Student: The target is a cyclin-dependent kinases regulatory subunit from Sar. The site spans several beta strands and their neighboring loops, and the design is a helical minibinder of 65 residues.

Target sequence: MVNYPEDIVYSSKYEDGVYEYRHVTLPRAISKRAQSVMLTKPNGLLREQEWRMLGIQQSRGWQHYLIHKPEPHILLFRRPLGTNPQTGQVDPTWVNSNRKEAEKQ

Starting binder: MSEIEEMFAELFRSKPSPDINAEVRALYEIYKRVLSEPPDSPERRKRLRNIKEYLKELIERNRSQ

The two are predicted to dock like this:
């Protein structure tokens, strides 16, 4: 039997220069609800409101982007580096400013 | 180094496509957590087998690109 945690468990973040990532491990009951919703989705991927309704509490901009097939109760999230965690949007002034500075040099 | 760790090292050295890289990095973080579980538990052994099977799939996909 798969070993489910008693509470939602959040991993530390990791990144690859384009995205930052994290995974979230669900308790059994929440996982059953999550998988039920995922079966209704074309790609099996949850939208933000859907995973928030499960009780996942994380800042804005995280995207459920990949199914972890061996243990589907582990949800894989990513968001672009530079995402504003309060709005979920990439900051265009920071990105534009850095791009303009690099073009000068 | 264990067989699983050698499989991760092969994938990391190969500089896989962005999609495979994202899968490998997520799987590596999951693997590290599994290693902290009691070493003799049947659940830990099953998780390690599942990780190894997924690594085989990722290596095959990486070679097919």
């Amino acid at each position: 039997m798969v070993n489910y945690p008693e509470d939602i468990v959040y991993s530390s973040k990791y990144e690859d220069g384009v995205y930052e990532y994290r995974h979230v491990t669900l308790p059994r009951a929440i996982s059953k609800r999550a998988q039920s919703v995922m079966l209704t989705k074309p790609n099996g991927l949850l939208r933000e409101q859907e995973w928030r309704m499960l009780g996942i509490q994380q800042s804005r901009g995280w995207q459920h982007y990949l199914i972890h097939k061996p243990e589907p109760h582990i949800l894989l999230f990513r968001r672009p580096l530079g995402t504003n965690p309060q709005t979920g949007q990439v900051d265009p002034t920071w990105v534009n400013s850095n791009r303009k500075e690099a073009e000068k040099q | 180094m264990s067989e699983i760790e050698e499989m991760f090292a092969e994938l990391f050295r190969s500089k896989p496509s962005p999609d495979i890289n994202a899968e490998v990095r997520a799987l590596y973080e999951i693997y590290k957590r599994v290693l902290s579980e009691p070493p003799d538990s049947p659940e830990r052994r099953k998780r390690l087998r599942n990780i190894k099977e997924y690594l085989k799939e990722l290596i095959e996909r990486n070679r097919s690109q």

Tutor: All the structures and outcomes here are model predictions, with no experimental test behind them. Each step mutates the incumbent, meaning the best binder so far.

Student: What does Arg47Tyr do, in the binder's third helix?

Tutor: It is predicted to bind more weakly. Arg47 lies against the target's Glu71 and forms a salt bridge, which neutral tyrosine cannot do. That may explain the loss, although the variant has no reliable placement on the target.

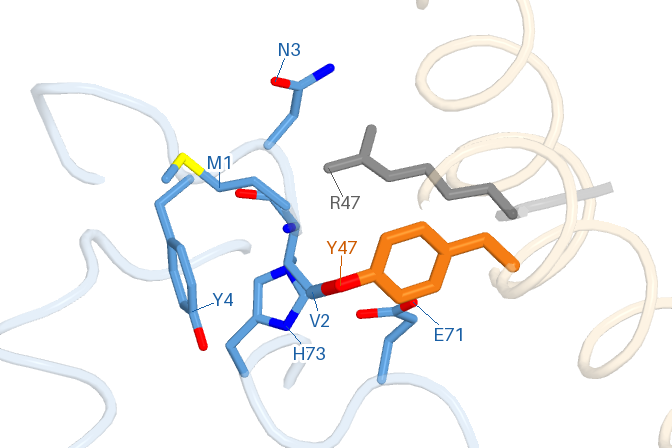
Arg47Tyr, with the old side chain gray, the new one orange, and target residues, including Asn3 and Glu71, blue. In every panel, a dashed line is a polar contact in that particular model; the text follows the consensus of the predictions, so the two can differ.

Student: And Ile30Gln, in the second helix?

Tutor: That comes out behind in the prediction. Ile30 nestles against the target's His23, His68 and Ile74, while the glutamine variant docks uncertainly. This patch probably prefers a hydrocarbon to an amide that needs hydrogen-bond partners.

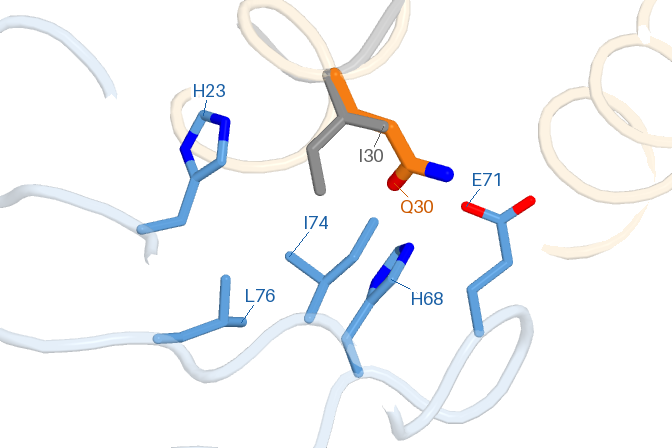
Ile30Gln overlaid on the earlier pose, with target His23, His68 and Ile74.

Student: What about Glu29Val with Tyr54Leu?

Tutor: Weaker binding is predicted. In the incumbent, Glu29 on the second helix meets the target's Tyr14, and Tyr54 on the third meets its His68 and Pro70. The shorter replacements may not reach, but their contacts are unresolved and neither can be blamed alone.

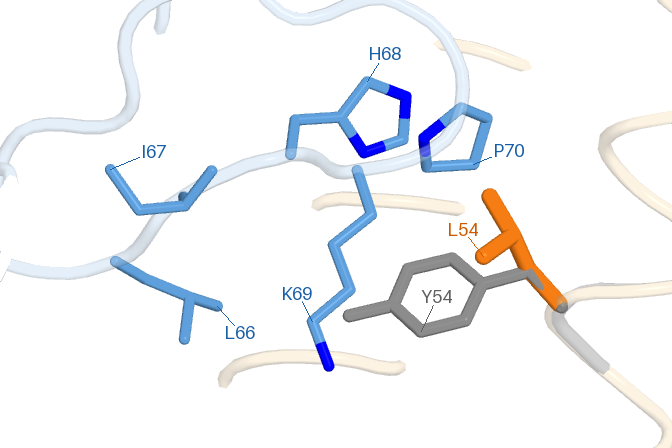
Tyr54Leu overlaid on the earlier pose, with target His68 and Pro70.

Student: How does Arg33Leu with Arg47His fare?

Tutor: The pair falls behind in the prediction. Arg33, in the second helix, only grazes the target's Val9, and the variant's position is unclear. Histidine is short and mostly neutral, so losing the salt bridge to target Glu71 is a plausible cause.

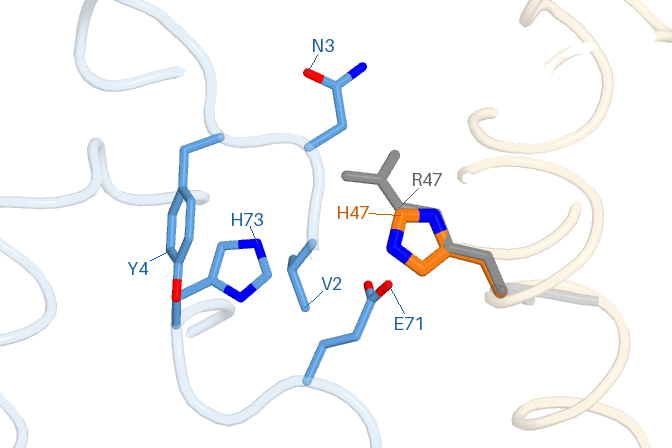
Arg47His overlaid on the earlier pose, with target Asn3 and Glu71.

Student: And Ala22Glu with Leu27Lys, both in the second helix?

Tutor: This variant is predicted to bind more weakly. Ala22 rests on the target's Tyr21, and Leu27 brushes its His68. Charges may be costly to bury there, but no dependable arrangement emerges to show it.

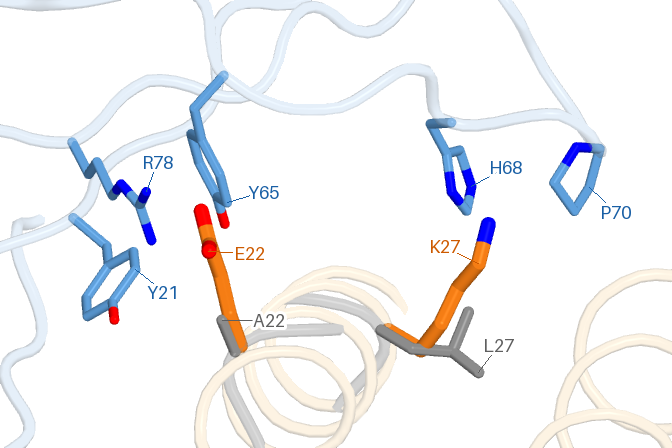
Ala22Glu and Leu27Lys overlaid on the earlier pose, with target Tyr21 and His68.

Student: What happens with Glu29Tyr and Tyr54Asn?

Tutor: The prediction puts them behind. The old residues touch the target's Tyr14, His68 and Pro70, and the new ones cannot be placed reliably. One ring is added as another is removed, so their effects are entangled.

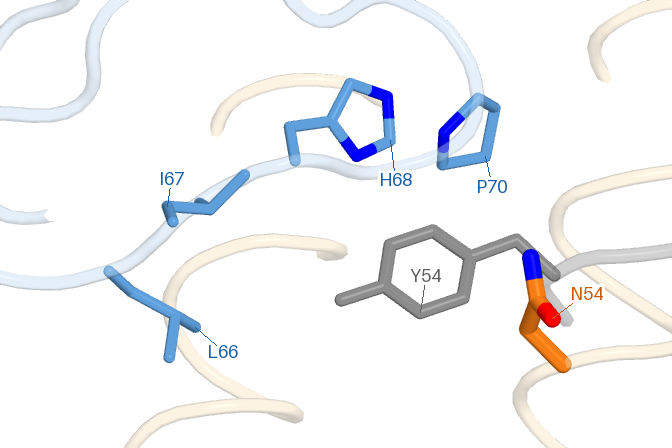
Tyr54Asn, with target His68 and Pro70.

Student: What about Glu29Gln alone?

Tutor: It is expected to bind more weakly. Glutamine keeps roughly the shape that lies against target Tyr14, yet the docking becomes uncertain. Simply removing the charge apparently does not help.

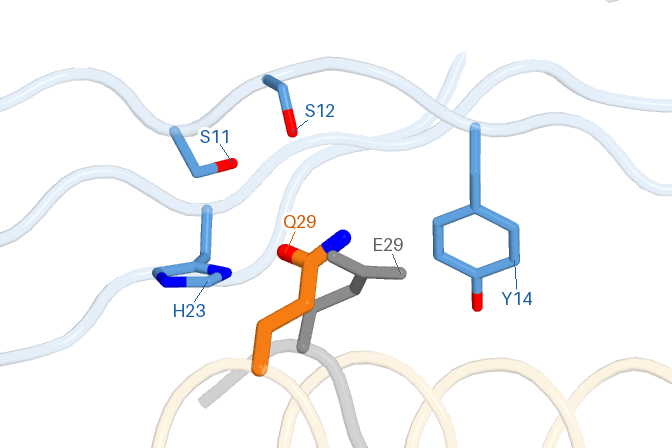
Glu29Gln, with target Ser12, Tyr14 and His23.

Student: And Glu29Tyr with Ile30Leu?

Tutor: They come out behind in the prediction, with no trustworthy contacts to compare. Leucine branches differently from isoleucine and might fit the target's His23, His68 and Ile74 less well, though this step alone cannot separate the mutations.

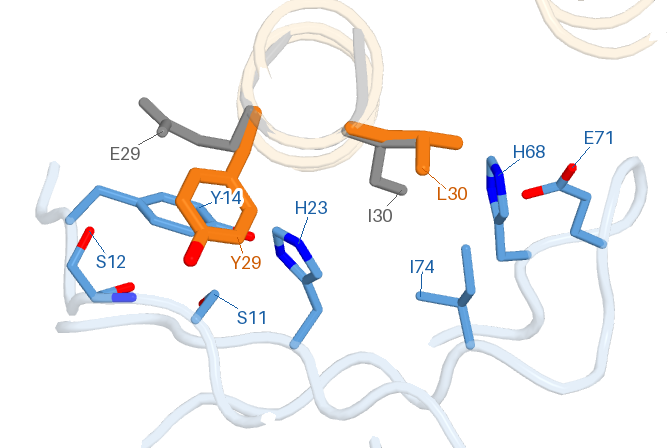
Ile30Leu and Glu29Tyr overlaid on the earlier pose, with target Tyr14, His23, His68 and Ile74.

Student: What does Tyr54Trp do?

Tutor: Predicted binding is weaker. Tyrosine lies against target His68 and Pro70, whereas tryptophan leaves the binding mode in doubt. Being aromatic seems insufficient, and the ring's size or its hydroxyl may matter.

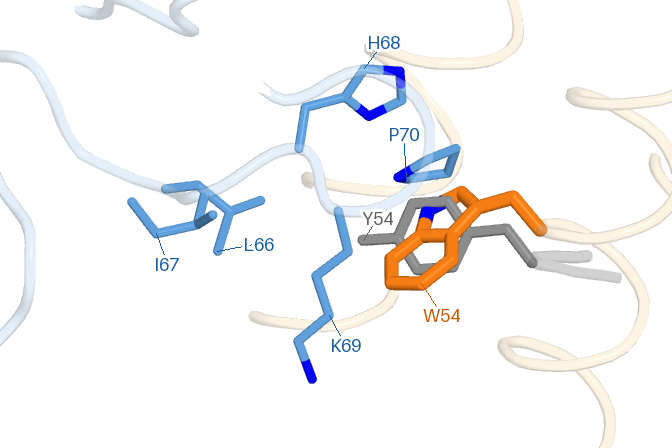
Tyr54Trp, with target His68, Lys69 and Pro70.

Student: And Tyr54Ile?

Tutor: That also trails in the prediction, without a settled placement. A short, branched side chain probably cannot replace the flat face that tyrosine offers target Pro70.

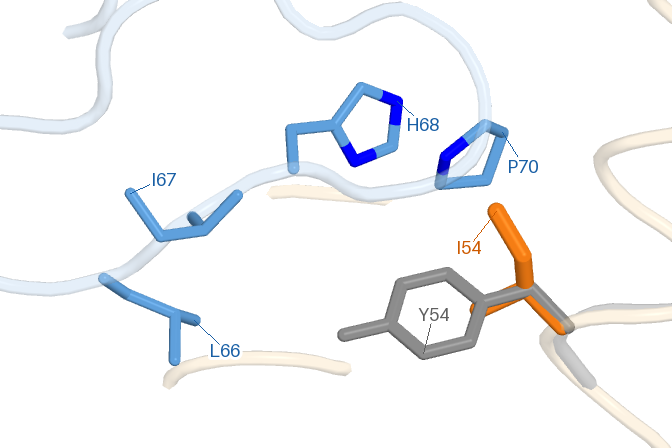
Tyr54Ile overlaid on the earlier pose, with target His68 and Pro70.

Student: How about Glu43Ser, in the third helix?

Tutor: It comes out about level in the prediction, so the starting design remains the incumbent. Glu43 touches the target's Asn3, while serine makes no lasting contact. That interaction seems to contribute little here.

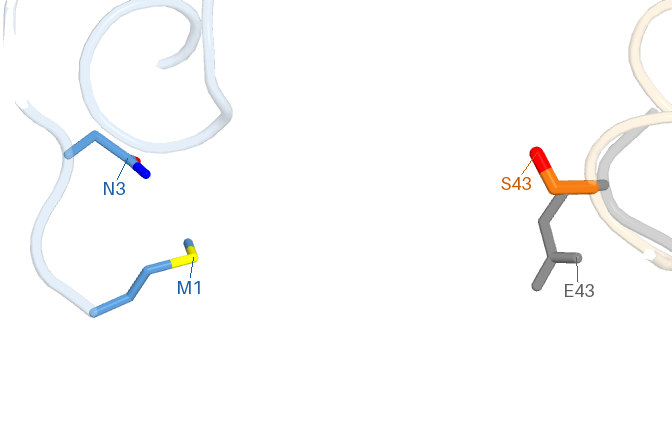
Glu43Ser, with target Met1 and Asn3.

Student: What about Glu29Tyr by itself?

Tutor: It is predicted to bind more tightly and becomes the incumbent. Where glutamate meets only the target's Tyr14, tyrosine also lies against His23 and hydrogen-bonds to Ser12. A ring with a polar tip seems to suit this patch, even though binder Tyr54 loses touch with target His68. This suggests that Tyr54Asn and Ile30Leu are the liabilities in the earlier pairs.

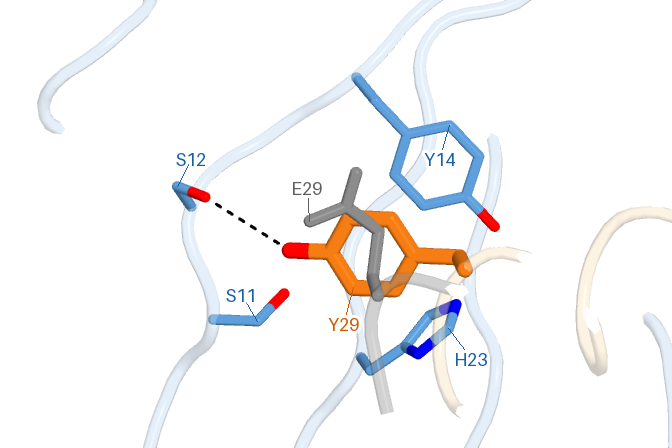
Glu29Tyr, with target Ser12, Tyr14 and His23.

Student: With Tyr29 in the binder, what does Tyr54Ile do?

Tutor: It comes out far behind in the prediction. Tyr54 now leans on the target's Lys69 and Pro70, and with isoleucine the complex is no longer well defined. Tyr29 apparently cannot compensate.

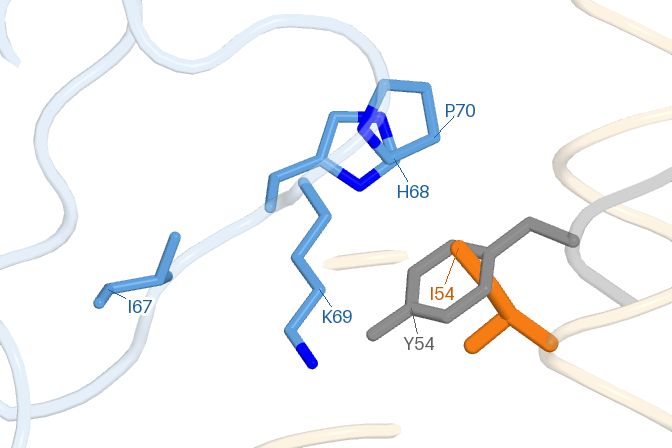
Tyr54Ile, with target Lys69 and Pro70.

Student: And Tyr29Thr?

Tutor: Much weaker binding is predicted, and the placement is uncertain. Threonine has a hydroxyl but probably lacks the reach and surface to engage the target's Ser12, Tyr14 and His23 together.

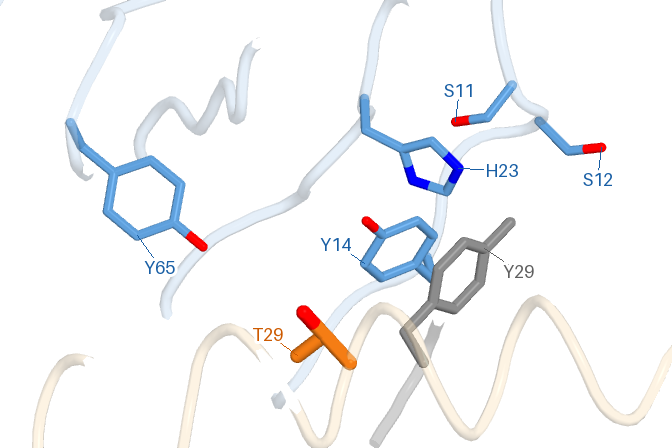
Tyr29Thr, with target Ser12, Tyr14 and His23.

Student: What about Asn50Ala with Ile51Leu, in the third helix?

Tutor: This variant is predicted to bind far more tightly, and both mutations carry forward. Asn50 only skims the target's Pro70, whereas alanine sits against it. Leu51 lightly touches target His68, where isoleucine has no steady partner, and binder Tyr54 regains His68. Both new residues favor helices and may let this one seat more snugly, but neither can take sole credit.

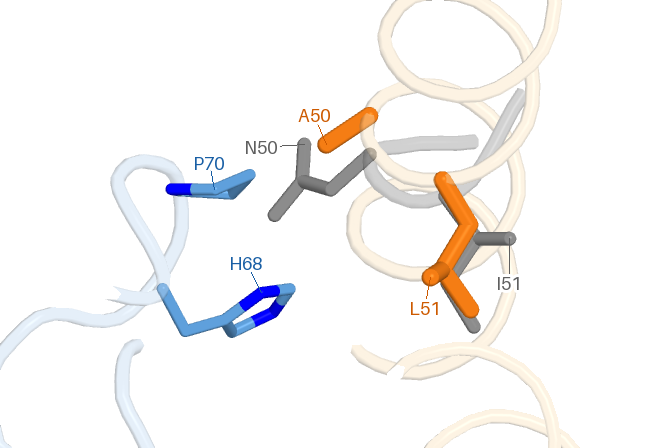
Asn50Ala and Ile51Leu, with target His68 and Pro70.

Student: How do Ala22Met and Tyr29Leu fare?

Tutor: They land far behind in the prediction. Methionine reaches the target's Tyr65 and Leu66, where alanine now makes only glancing contacts. Leucine, however, keeps just target Tyr14, giving up Ser11, His23 and the hydrogen bond to Ser12. Binder Arg25 and Tyr54 also lose target Asp16 and His68, respectively. Removing the tyrosine is a likely cause, though methionine may contribute.

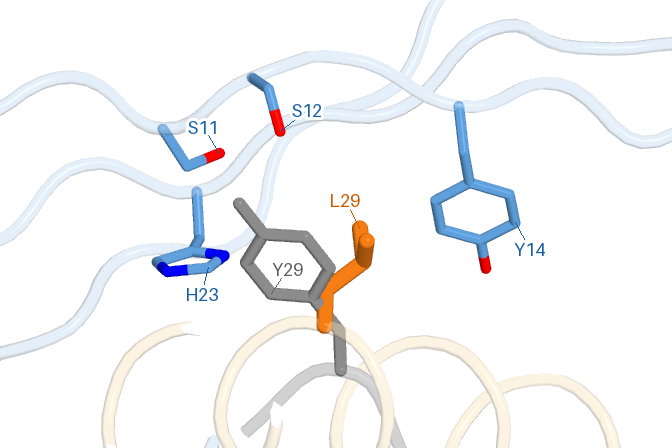
Tyr29Leu, with target Ser11, Ser12, Tyr14 and His23.

Student: And Leu27Ile?

Tutor: It comes out ahead in the prediction and joins the incumbent. Leucine brushes target His68 and isoleucine has no persistent target contact, so the contacts do not explain the gain.

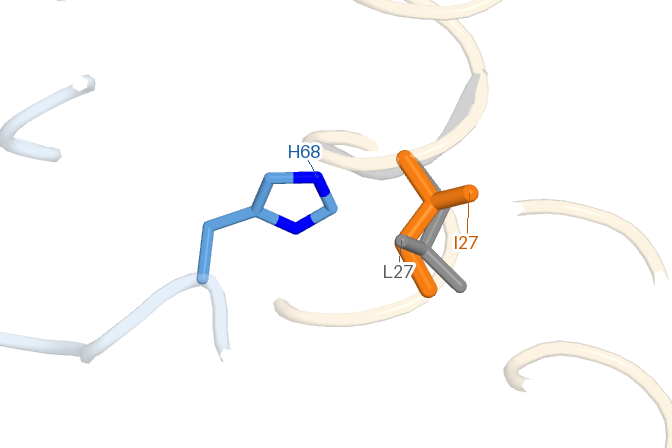
Leu27Ile, with target His68.

Student: What does Glu43Phe with Arg47Lys do?

Tutor: It is predicted to bind far more weakly. Lysine keeps the contact and salt bridge with target Glu71, and phenylalanine loses only Glu43's faint touches on target Met1 and Asn3. Those changes hardly account for so large a drop, and either mutation could be responsible.

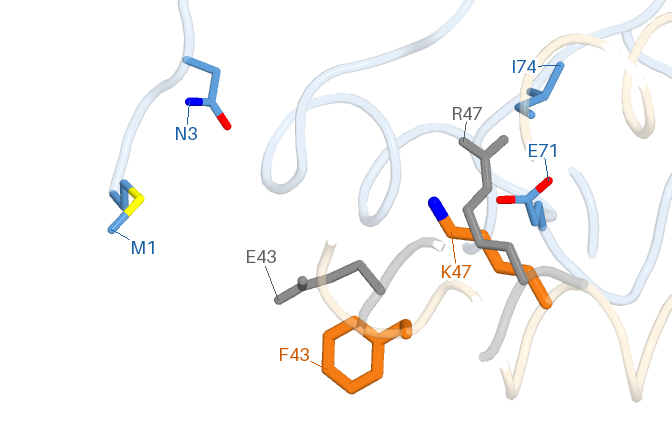
Arg47Lys and Glu43Phe, with target Met1, Asn3 and Glu71.

Student: What about Glu37Gln, in a loop, with Lys46Glu, in the third helix?

Tutor: Tighter binding is predicted, and both are kept. Position 37 has no steady target contact before or after, and position 46 gives up its contact with target Met1. Meanwhile, binder Glu43 settles against target Asn3 and hydrogen-bonds to it. The benefit may therefore be indirect, and it cannot be assigned to either mutation.

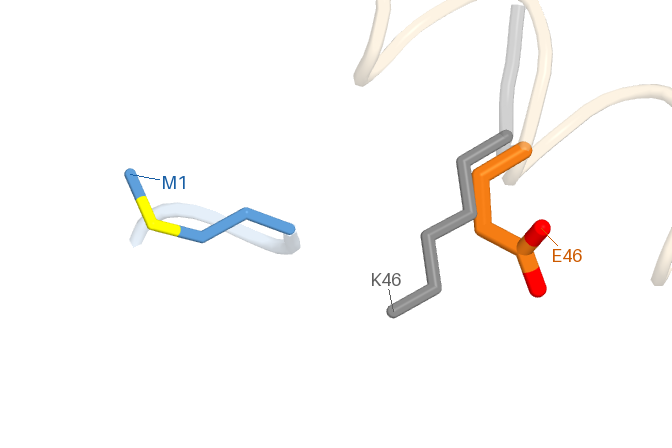
Lys46Glu, with target Met1.

Student: Which design is best overall?

Tutor: This incumbent, carrying Leu27Ile, Glu29Tyr, Glu37Gln, Lys46Glu, Asn50Ala and Ile51Leu. It comes out far ahead of the start in the prediction, with a confidently modelled interface.

Final binder: MSEIEEMFAELFRSKPSPDINAEVRAIYYIYKRVLSQPPDSPERRERLRALKEYLKELIERNRSQ

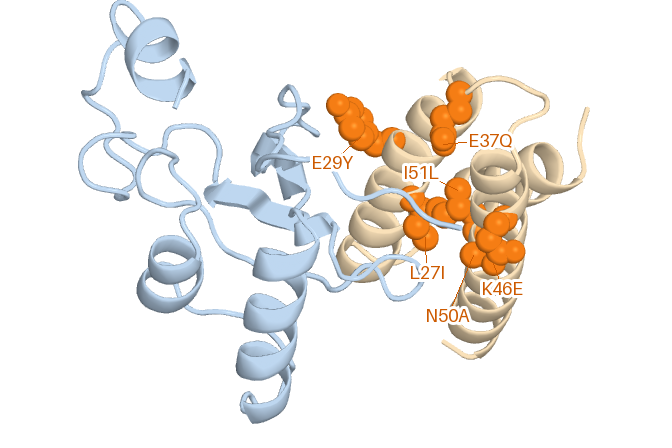
The final complex, with the target pale blue, the binder pale orange, and side chains that differ from the start as orange spheres.

Student: So what does this target want from a binder?

Tutor: On the binder's second helix, the predictions favor tyrosine at 29, with its ring against the target's Ser11, Tyr14 and His23 and a hydrogen bond to Ser12. They favor isoleucine at 30, against target His23 and His68. Binder Glu23 rests on target Leu66, though no step varies it.

On the third helix, they favor tyrosine at 54 against target His68 and Pro70, with the small Ala50 and nonpolar Leu51 together nearby, and arginine at 47 paired with target Glu71. Binder Glu43 engages the target's Val2 and Asn3, although serine does about as well in the starting design. Ile27 and the Gln37 and Glu46 pair are favored without steady target contacts of their own.

The predictions argue against shrinking Tyr29, making position 30 polar, removing the positive charge at 47, or replacing Tyr54 with either a bulkier ring or an aliphatic chain. They also disfavor charging 22 and 27 together, and combining Phe43 with Lys47, even though that pair keeps the salt bridge.